# Nanobody variants against an XRE family transcriptional regulator

The target was an XRE family transcriptional regulator from Alphaproteobacteria, possibly a single domain of it.

Target sequence: MKLREQVGLNIRNLRNSRGLSQEQLALAADLDRSYISEIELAKNSASIDVLERIADALEVDPKELFNERG

Starting nanobody, numbered sequentially rather than by an antibody scheme: QVQLVETGGGSVQAGDSLTLSCAASERIDSFDLMGWYRQVPGKEREPVAALNLETGSTNYADSVEGRFTISRDNAKNTMYLRMSSLKPEDTAVYYCAARSRDSSGRWERYWGQGTQVTVSS

Computed backbone of the complex, before any changes:
């Protein structure tokens, strides 16, 4: 699995485990709703700064976004 | 240590307005992002509104778009949530949150204690 795909999958799994919609995660991370969808689908490469904002909104250490498929 | 204190909650009728305040113990322009969340017992906290303190931009959950307005007063170190056209579905404990970097450069998220808003039909 490519890194972009693994990161997208981890974000989706973490978001779902918290009961958050993509809209809610985007709001908590101060990102565009469509951008969250594109990141989860690995259609866009998120910057380090964007990943940090997402990790903060999910209340996880940023390294968890890079974990092998869980 | 950053402290956030919410005030302005209360009981109102459907269609009424309330304004919540979130007073910070530090300058709010030192935060990157502030926002309001709400929680109904037995459910996860959900984001309601966000204020980007670097750009001044605001964003809202679809359920409150057009009814709620987030704003700030830097001189008072206070963020506000003006809630109009309140519905029974808006009944929740409302929390303010802020995000900044700590001394090690990691993101820190701070929460207030919450204020109850109750909307009767």
């Amino acid at each position: 699995m490519k890194l972009r795909e693994q990161v997208g999958l981890n974000i989706r799994n973490l978001r779902n485990s918290r009961g958050l919609s993509q809209e809610q995660l985007a709001l908590a991370a101060d990102l565009d709703r469509s951008y969250i969808s594109e990141i989860e689908l690995a259609k866009n490469s998120a910057s380090i700064d964007v990943l940090e904002r997402i990790a903060d909104a999910l209340e996880v250490d940023p390294k968890e976004l890079f974990n092998e498929r869980g | 240590q950053v402290q956030l204190v919410e005030t302005g909650g209360g009981s109102v009728q459907a269609g009424d307005s309330l304004t919540l305040s979130c007073a910070a113990s530090e300058r709010i322009d030192s935060f990157d992002l502030m926002g309001w969340y709400r929680q109904v017992p037995g459910k996860e906290r959900e984001p309601v509104a966000a204020l980007n303190l670097e750009t001044g931009s605001t964003n809202y959950a679809d359920s409150v778009e057009g009814r709620f307005t987030i704003s700030r007063d830097n001189a008072k170190n206070t963020m506000y949530l003006r809630m109009s056209s309140l519905k029974p579905e808006d009944t929740a404990v409302y929390y303010c949150a802020a995000r900044s970097r700590d001394s090690s450069g990691r993101w820190e998220r701070y929460w207030g204690q919450g204020t109850q808003v109750t909307v009767s039909s």

All structures and binding outcomes described here were predicted computationally, not measured.

## CDR1 and CDR2 at target Asp30

The first variant carried Leu33Ile in CDR1, where leucine packed against target Asp30, a loop residue. It scored far below the starting design, which remained the reference. No reliable binding pose emerged; isoleucine branches closer to the backbone and may have fitted poorly.

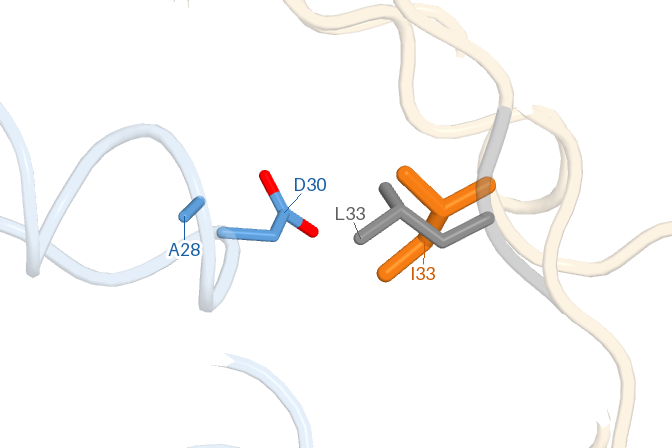
Leu33Ile beside target Ala28 and Asp30, with the old side chain gray, the new one orange and target residues blue. Dashes in these pictures mark polar contacts in a single prediction; the text counts only contacts that most of the models share.

Ser57Thr/Asn59Val/Gly105Pro altered CDR2 and CDR3. Ser57 had no persistent contact, Asn59 hydrogen-bonded to target Asp30, and Gly105 grazed target Glu52. Predicted affinity was much lower, and the pose was uncertain. Valine cannot make the side-chain hydrogen bond and proline restricts the backbone, so either could have contributed.

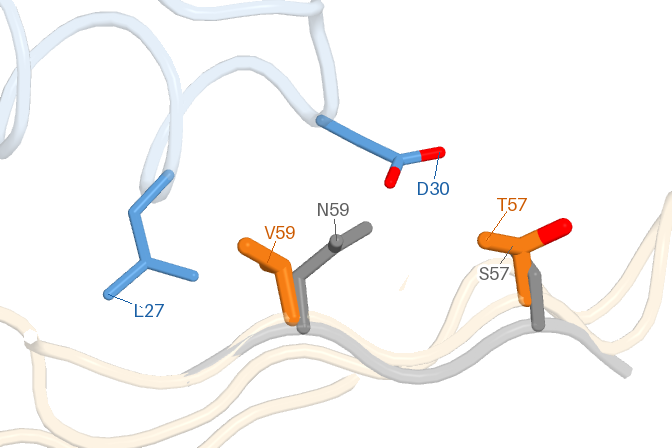
Asn59Val and Ser57Thr, overlaid on the reference pose, near target Leu27 and Asp30.

## CDR3 and the target's Glu52 to Asp61 stretch

Glu108Arg reversed the charge of a CDR3 residue with no stable target contact. The modelled interface improved, and this variant became the reference. Arg108 made no lasting contact either, but binder Arg106 gained a salt bridge to target Asp61, and binder Arg109 a hydrogen bond to the backbone of target Ala28. Extra positive charge may have suited this acidic surface or repositioned the loop.

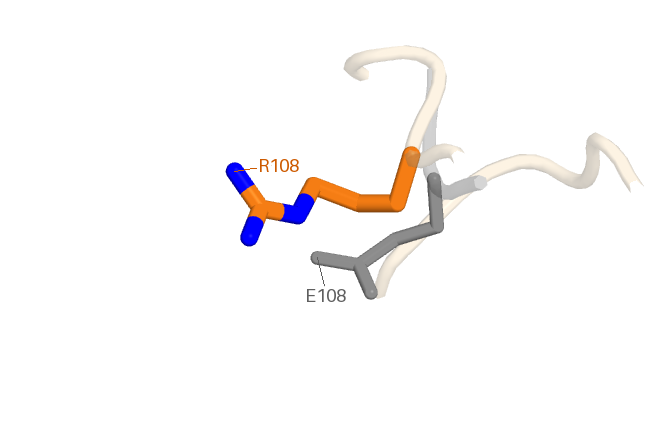
Glu108Arg, with no target residue close enough to be drawn.

Arg99Lys shortened a side chain that packed and formed a salt bridge with target Asp56, in a helix, while lying near the like-charged target Arg53. The mutation was computed to be strongly unfavorable and left no dependable pose. Retaining the charge was apparently not enough in this version of the loop.

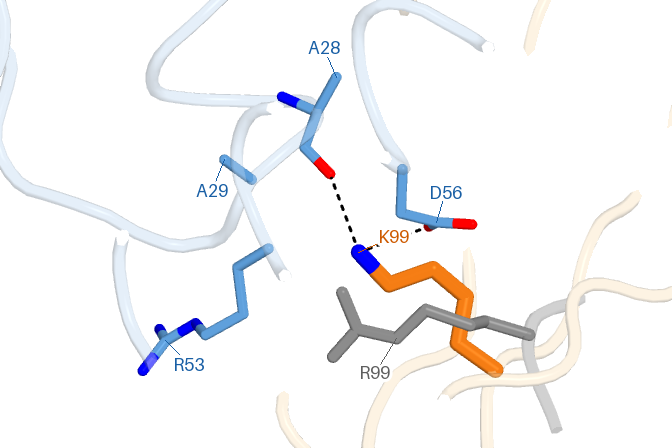
Arg99Lys among target Ala28, Ala29, Arg53 and Asp56.

Arg106Tyr/Trp107Arg/Arg109Asn replaced Arg106, paired with target Asp61; Trp107, packed against target Glu52; and Arg109, bonded to target Asp56 and the Ala28 backbone. The modelled interaction got weaker, with no well-defined pose. The new arginine probably could not make up for the lost charge pairs.

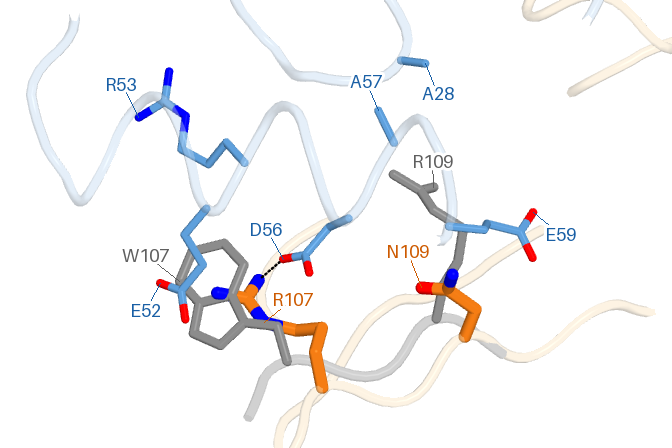
Arg109Asn and Trp107Arg near target Ala28, Glu52, Arg53, Asp56, Ala57 and Glu59.

Ala50Leu/Trp107Asp/Arg109His changed two of those positions again, plus Ala50 of CDR2, which lightly touched target Leu27. The variant scored far below the reference and could not be placed reliably. Aspartate may have been repelled by target Glu52, and mostly neutral histidine is a poor salt-bridge partner, but neither effect was isolated.

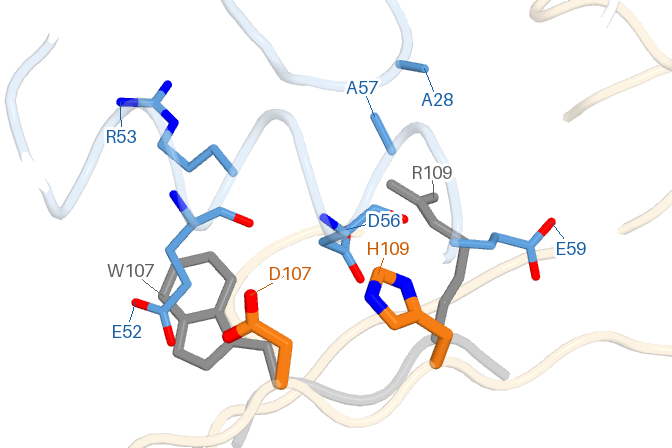
Arg109His and Trp107Asp, overlaid on the reference pose, near target Glu52, Asp56 and Glu59.

Arg99Lys/Ser100Gly revisited the arginine at target Asp56 together with its neighbor, a serine without persistent contacts. Predicted affinity was higher, and the pair was carried forward. Lys99 kept the interactions with Asp56 and hydrogen-bonded to the target Ala28 backbone, while binder Trp107 gained a hydrogen bond to Asp56. Binder Arg109 lost its bond to Ala28, and salt bridges from binder Asp62 and Arg106 to target Arg33 and Asp61, respectively, disappeared. Since Arg99Lys alone had scored poorly, Gly100 made the difference, perhaps by giving the backbone freedom to seat the lysine.

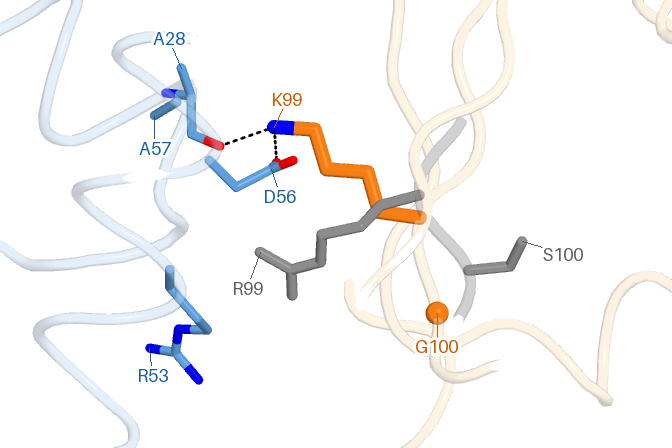
Arg99Lys and Ser100Gly near target Ala28, Arg53, Asp56 and Ala57.

Arg109Met removed an arginine that now packed against target Asp56 and Glu59 and formed a salt bridge with Asp56. The modelled interface deteriorated sharply, and no clear pose remained. Methionine is long and flexible but neutral, which suggested that the charge mattered.

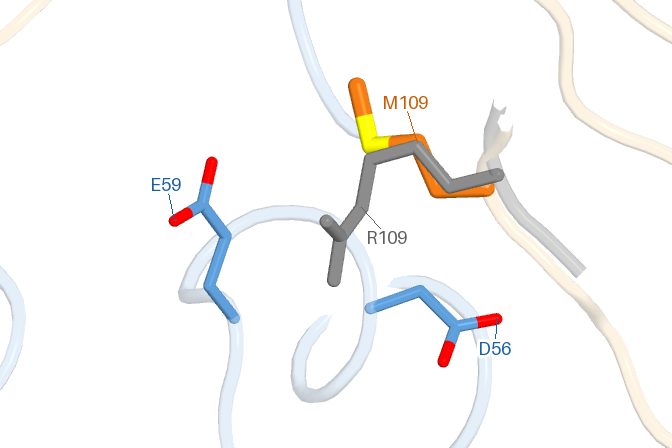
Arg109Met beside target Asp56 and Glu59.

Arg101Asp/Arg109Leu replaced the same arginine along with Arg101, the salt-bridge partner of target Glu52. The combination was computed to be highly unfavorable and lacked a trustworthy pose. Neither new residue could pair with an acid, and Asp101 would likely repel Glu52.

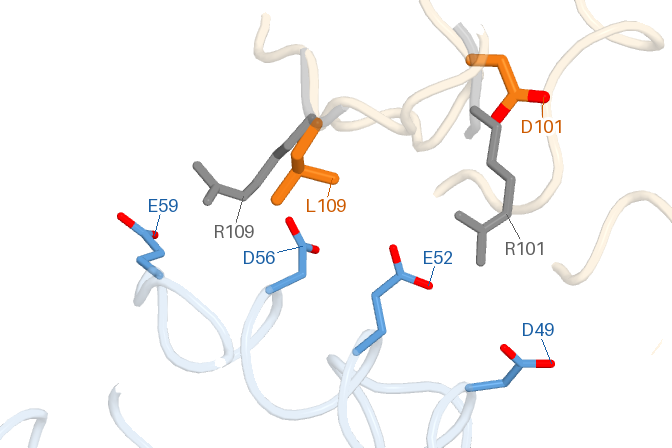
Arg109Leu and Arg101Asp, overlaid on the reference pose, near target Asp49, Glu52, Asp56 and Glu59.

Trp107Phe reduced a ring system that lay against target Glu52, Arg53 and Asp56 and hydrogen-bonded to Asp56. Predicted affinity was far lower, with the binder's position unresolved. Phenylalanine lacks the indole NH and has a different shape, either of which may have mattered in this loop context.

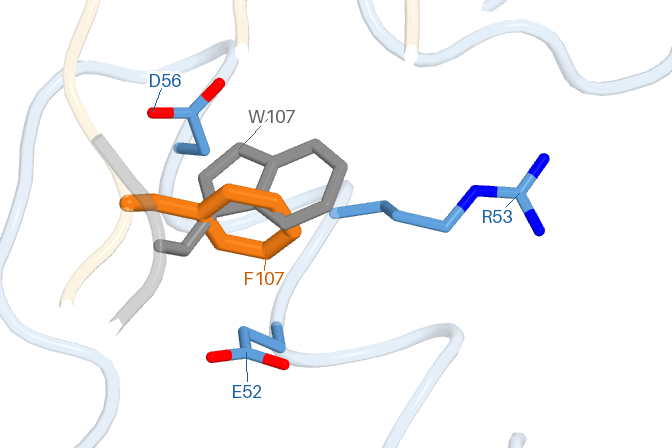
Trp107Phe against target Glu52, Arg53 and Asp56.

Lys99His/Arg109Tyr exchanged both residues that formed salt bridges with target Asp56; Lys99 also bonded to the target Ala28 backbone. The modelled interaction got much weaker and yielded no credible pose. Asp56 was presumably left without a charged partner.

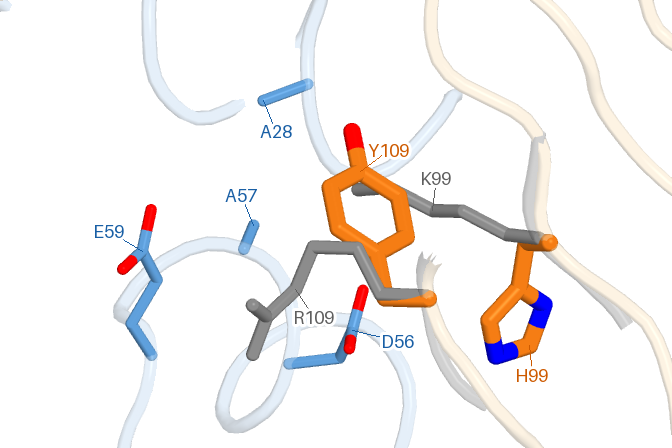
Arg109Tyr and Lys99His, overlaid on the reference pose, near target Ala28, Asp56, Ala57 and Glu59.

Ala50Ile/Asn52His/Trp107Lys altered Ala50 at the edge of target Leu27, Asn52 of CDR2, hydrogen-bonded to target Asp30, and the tryptophan on the Glu52 to Asp56 helix. This variant scored well below the reference, without a settled pose. Disturbed CDR2 contacts and poorer packing at position 107 were both plausible causes.

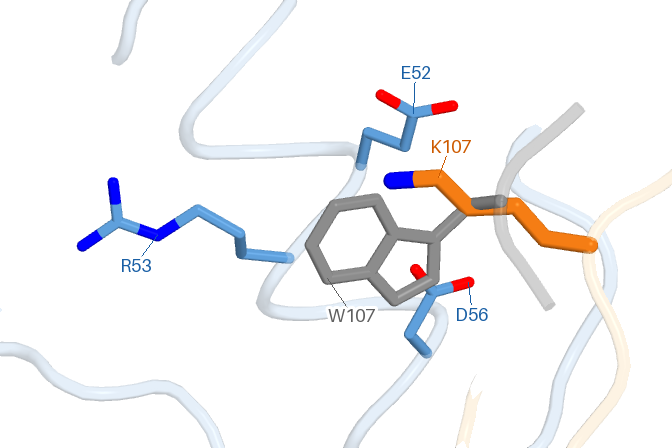
Trp107Lys beside target Glu52, Arg53 and Asp56.

Arg109Tyr was then tested alone at the position contacting target Asp56 and Glu59. The modelled interface deteriorated greatly, and the pose was again uncertain. As with methionine, loss of the positive charge was the likely cause, even with binder Lys99 present.

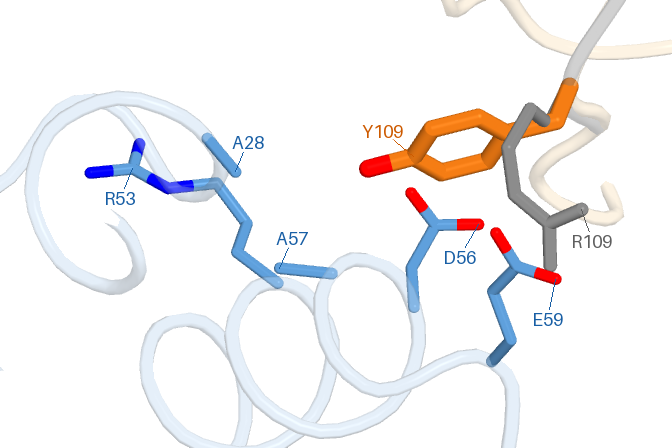
Arg109Tyr, overlaid on the reference pose, near target Ala28, Arg53, Asp56, Ala57 and Glu59.

## CDR2 and the target's Leu27 to Asp32 stretch

Ser57Arg lengthened a CDR2 residue that had no regular target contact. Predicted affinity was essentially unchanged, so the reference stayed. Arg57 did form a salt bridge with target Asp30, but an exposed ion pair may gain little over contact with water.

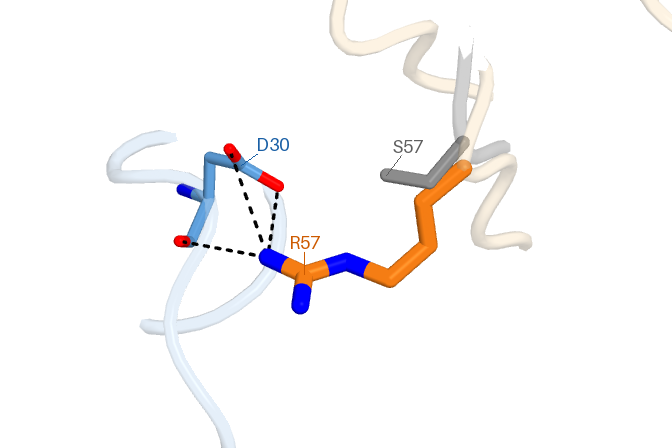
Ser57Arg beside target Asp30.

Thr55Ser/Ser57Arg/Asn59Arg combined that mutation with changes at Thr55, which had no lasting contact, and Asn59, which by then only brushed target Leu27 and Asp30. The modelled interaction got stronger, making this the new reference. Arg59 packed against Leu27, paired with Asp30 and hydrogen-bonded to the target Leu31 backbone. Arg57 paired with target Asp32, and Ser55 made no stable contact. Elsewhere, binder Trp107 gained a backbone hydrogen bond with target Glu52, binder Asp62 lost its hydrogen bond and packing with target Glu23, and binder Lys99 lost its packing with target Asp56. Arg59 plausibly contributed most, by matching the acidic loop, although it was never tested alone.

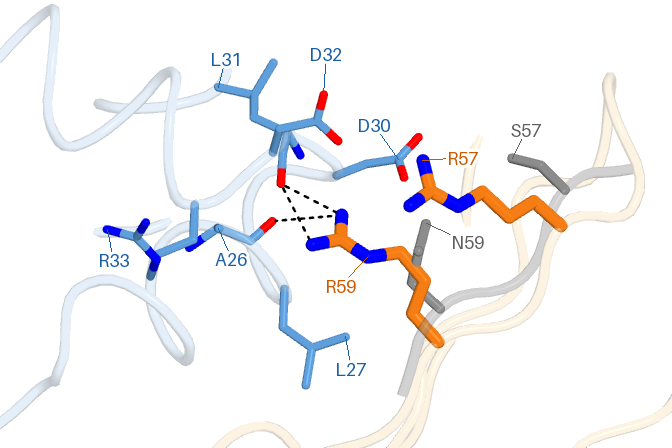
Asn59Arg and Ser57Arg near target Leu27, Asp30, Leu31 and Asp32.

## CDR2 and CDR3 at the target helices

Ala50Val/Arg101Asn changed an alanine now packed against target Leu27 and an arginine that bridged target Asp49 and Glu52. The variant scored below the reference. Val50 still contacted Leu27, but Asn101 held no persistent contact. Binder Arg59 shifted from Leu27 toward target Asp30, Leu31 and Asp32, losing its hydrogen bond to the Leu31 backbone, and binder Arg57 lost Asp32. The missing Arg101 salt bridges, the CDR2 rearrangement or both could account for the decline.

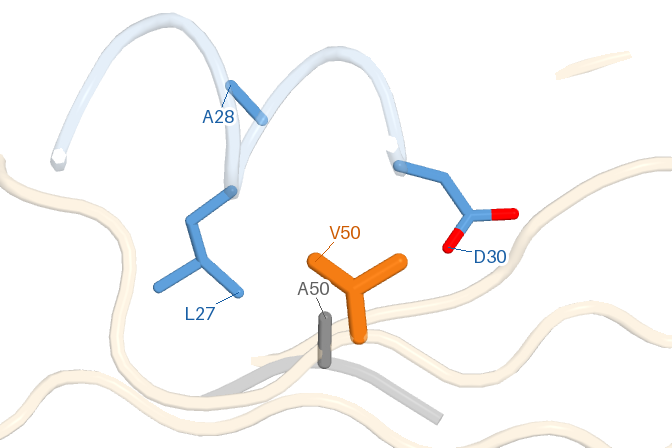
Ala50Val near target Leu27, Ala28 and Asp30.

Lys99Arg/Trp107Leu replaced the lysine bonded to target Asp56 and the Ala28 backbone, and the tryptophan that packed along target Glu52, Arg53 and Asp56 with hydrogen bonds to both acids. The pair was computed to be favorable and was kept. Leu107 preserved the packing without the hydrogen bonds. Arg99 hydrogen-bonded to the target Ala29 backbone and packed against Asp56 and the like-charged Arg53, without the salt bridge.

Binder Arg106 regained target Asp61, Arg109 regained the Ala28 backbone, and framework Tyr37 took over from Pro47 in packing against Ala28. Binder Arg57 lost target Asp32, and Arg59 lost target Leu27. The smaller leucine may have let CDR3 resettle around Arg99, but neither mutation was isolated, and the contacts did not explain why phenylalanine had fared so differently.

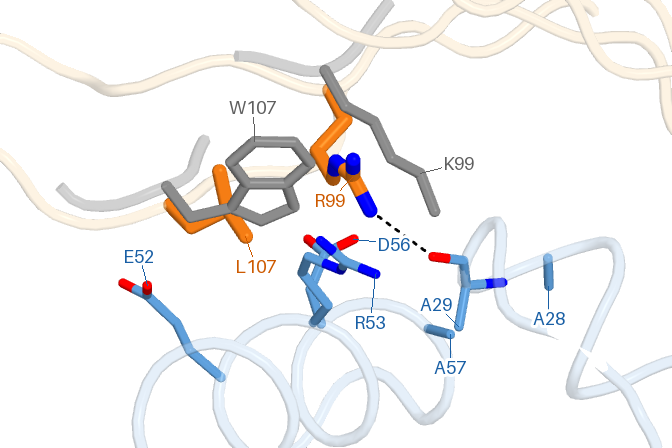
Trp107Leu and Lys99Arg near target Ala28, Ala29, Glu52, Arg53, Asp56 and Ala57.

## The final complex

That last variant was the best overall, scoring far above the starting design with a confidently predicted interface. It carried Thr55Ser/Ser57Arg/Asn59Arg/Ser100Gly/Trp107Leu/Glu108Arg, with position 99 back to arginine.

Final sequence: QVQLVETGGGSVQAGDSLTLSCAASERIDSFDLMGWYRQVPGKEREPVAALNLESGRTRYADSVEGRFTISRDNAKNTMYLRMSSLKPEDTAVYYCAARGRDSSGRLRRYWGQGTQVTVSS

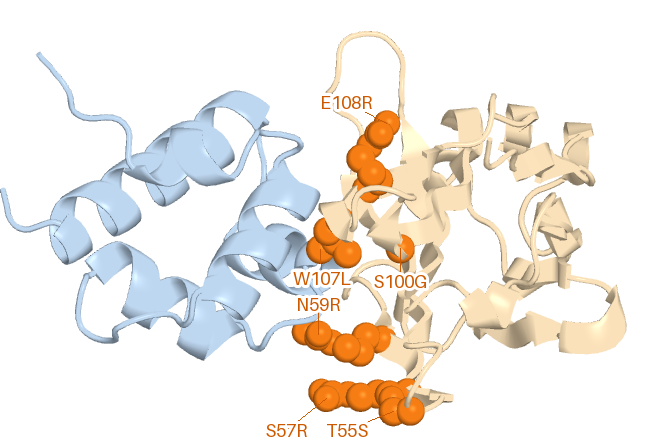
The final complex, with the target pale blue, the binder pale orange and side chains that differ from the start as orange spheres.

## What the predictions favor for this target

The predictions favored positive side chains facing the target's acids: binder Arg109 at Asp56, Arg101 at Glu52, Arg106 at Asp61 and Arg59 at Asp30. Arg109 had the clearest support, since every variant replacing it scored lower, including two single mutations. Binder Arg59, Arg99 and Arg109 also bonded to the target backbone at Leu31, Ala29 and Ala28, respectively. Position 99 suited arginine, or lysine when followed by Gly100, and the noncontacting position 108 preferred arginine to glutamate.

Position 107 appeared to need a hydrophobic side chain fitted to the target's Glu52 to Asp56 helix: tryptophan, or leucine in the context of Arg99 and Gly100. Binder Leu33 and Asn52 flanked target Asp30. Framework Tyr37, Glu46 and Pro47 covered the target's Gln24 to Ala28 helix, while Glu44 and Trp111 reached target Arg18 and Glu59; none of these framework residues was varied.

The predictions argued against removing the positive charge at binder position 109, isoleucine at 33 and phenylalanine at 107. Variants with charged residues at 107, larger residues at 50 or no arginine at 101 also scored lower, though always alongside other mutations. An added salt bridge alone, as with Ser57Arg, did not ensure higher predicted affinity.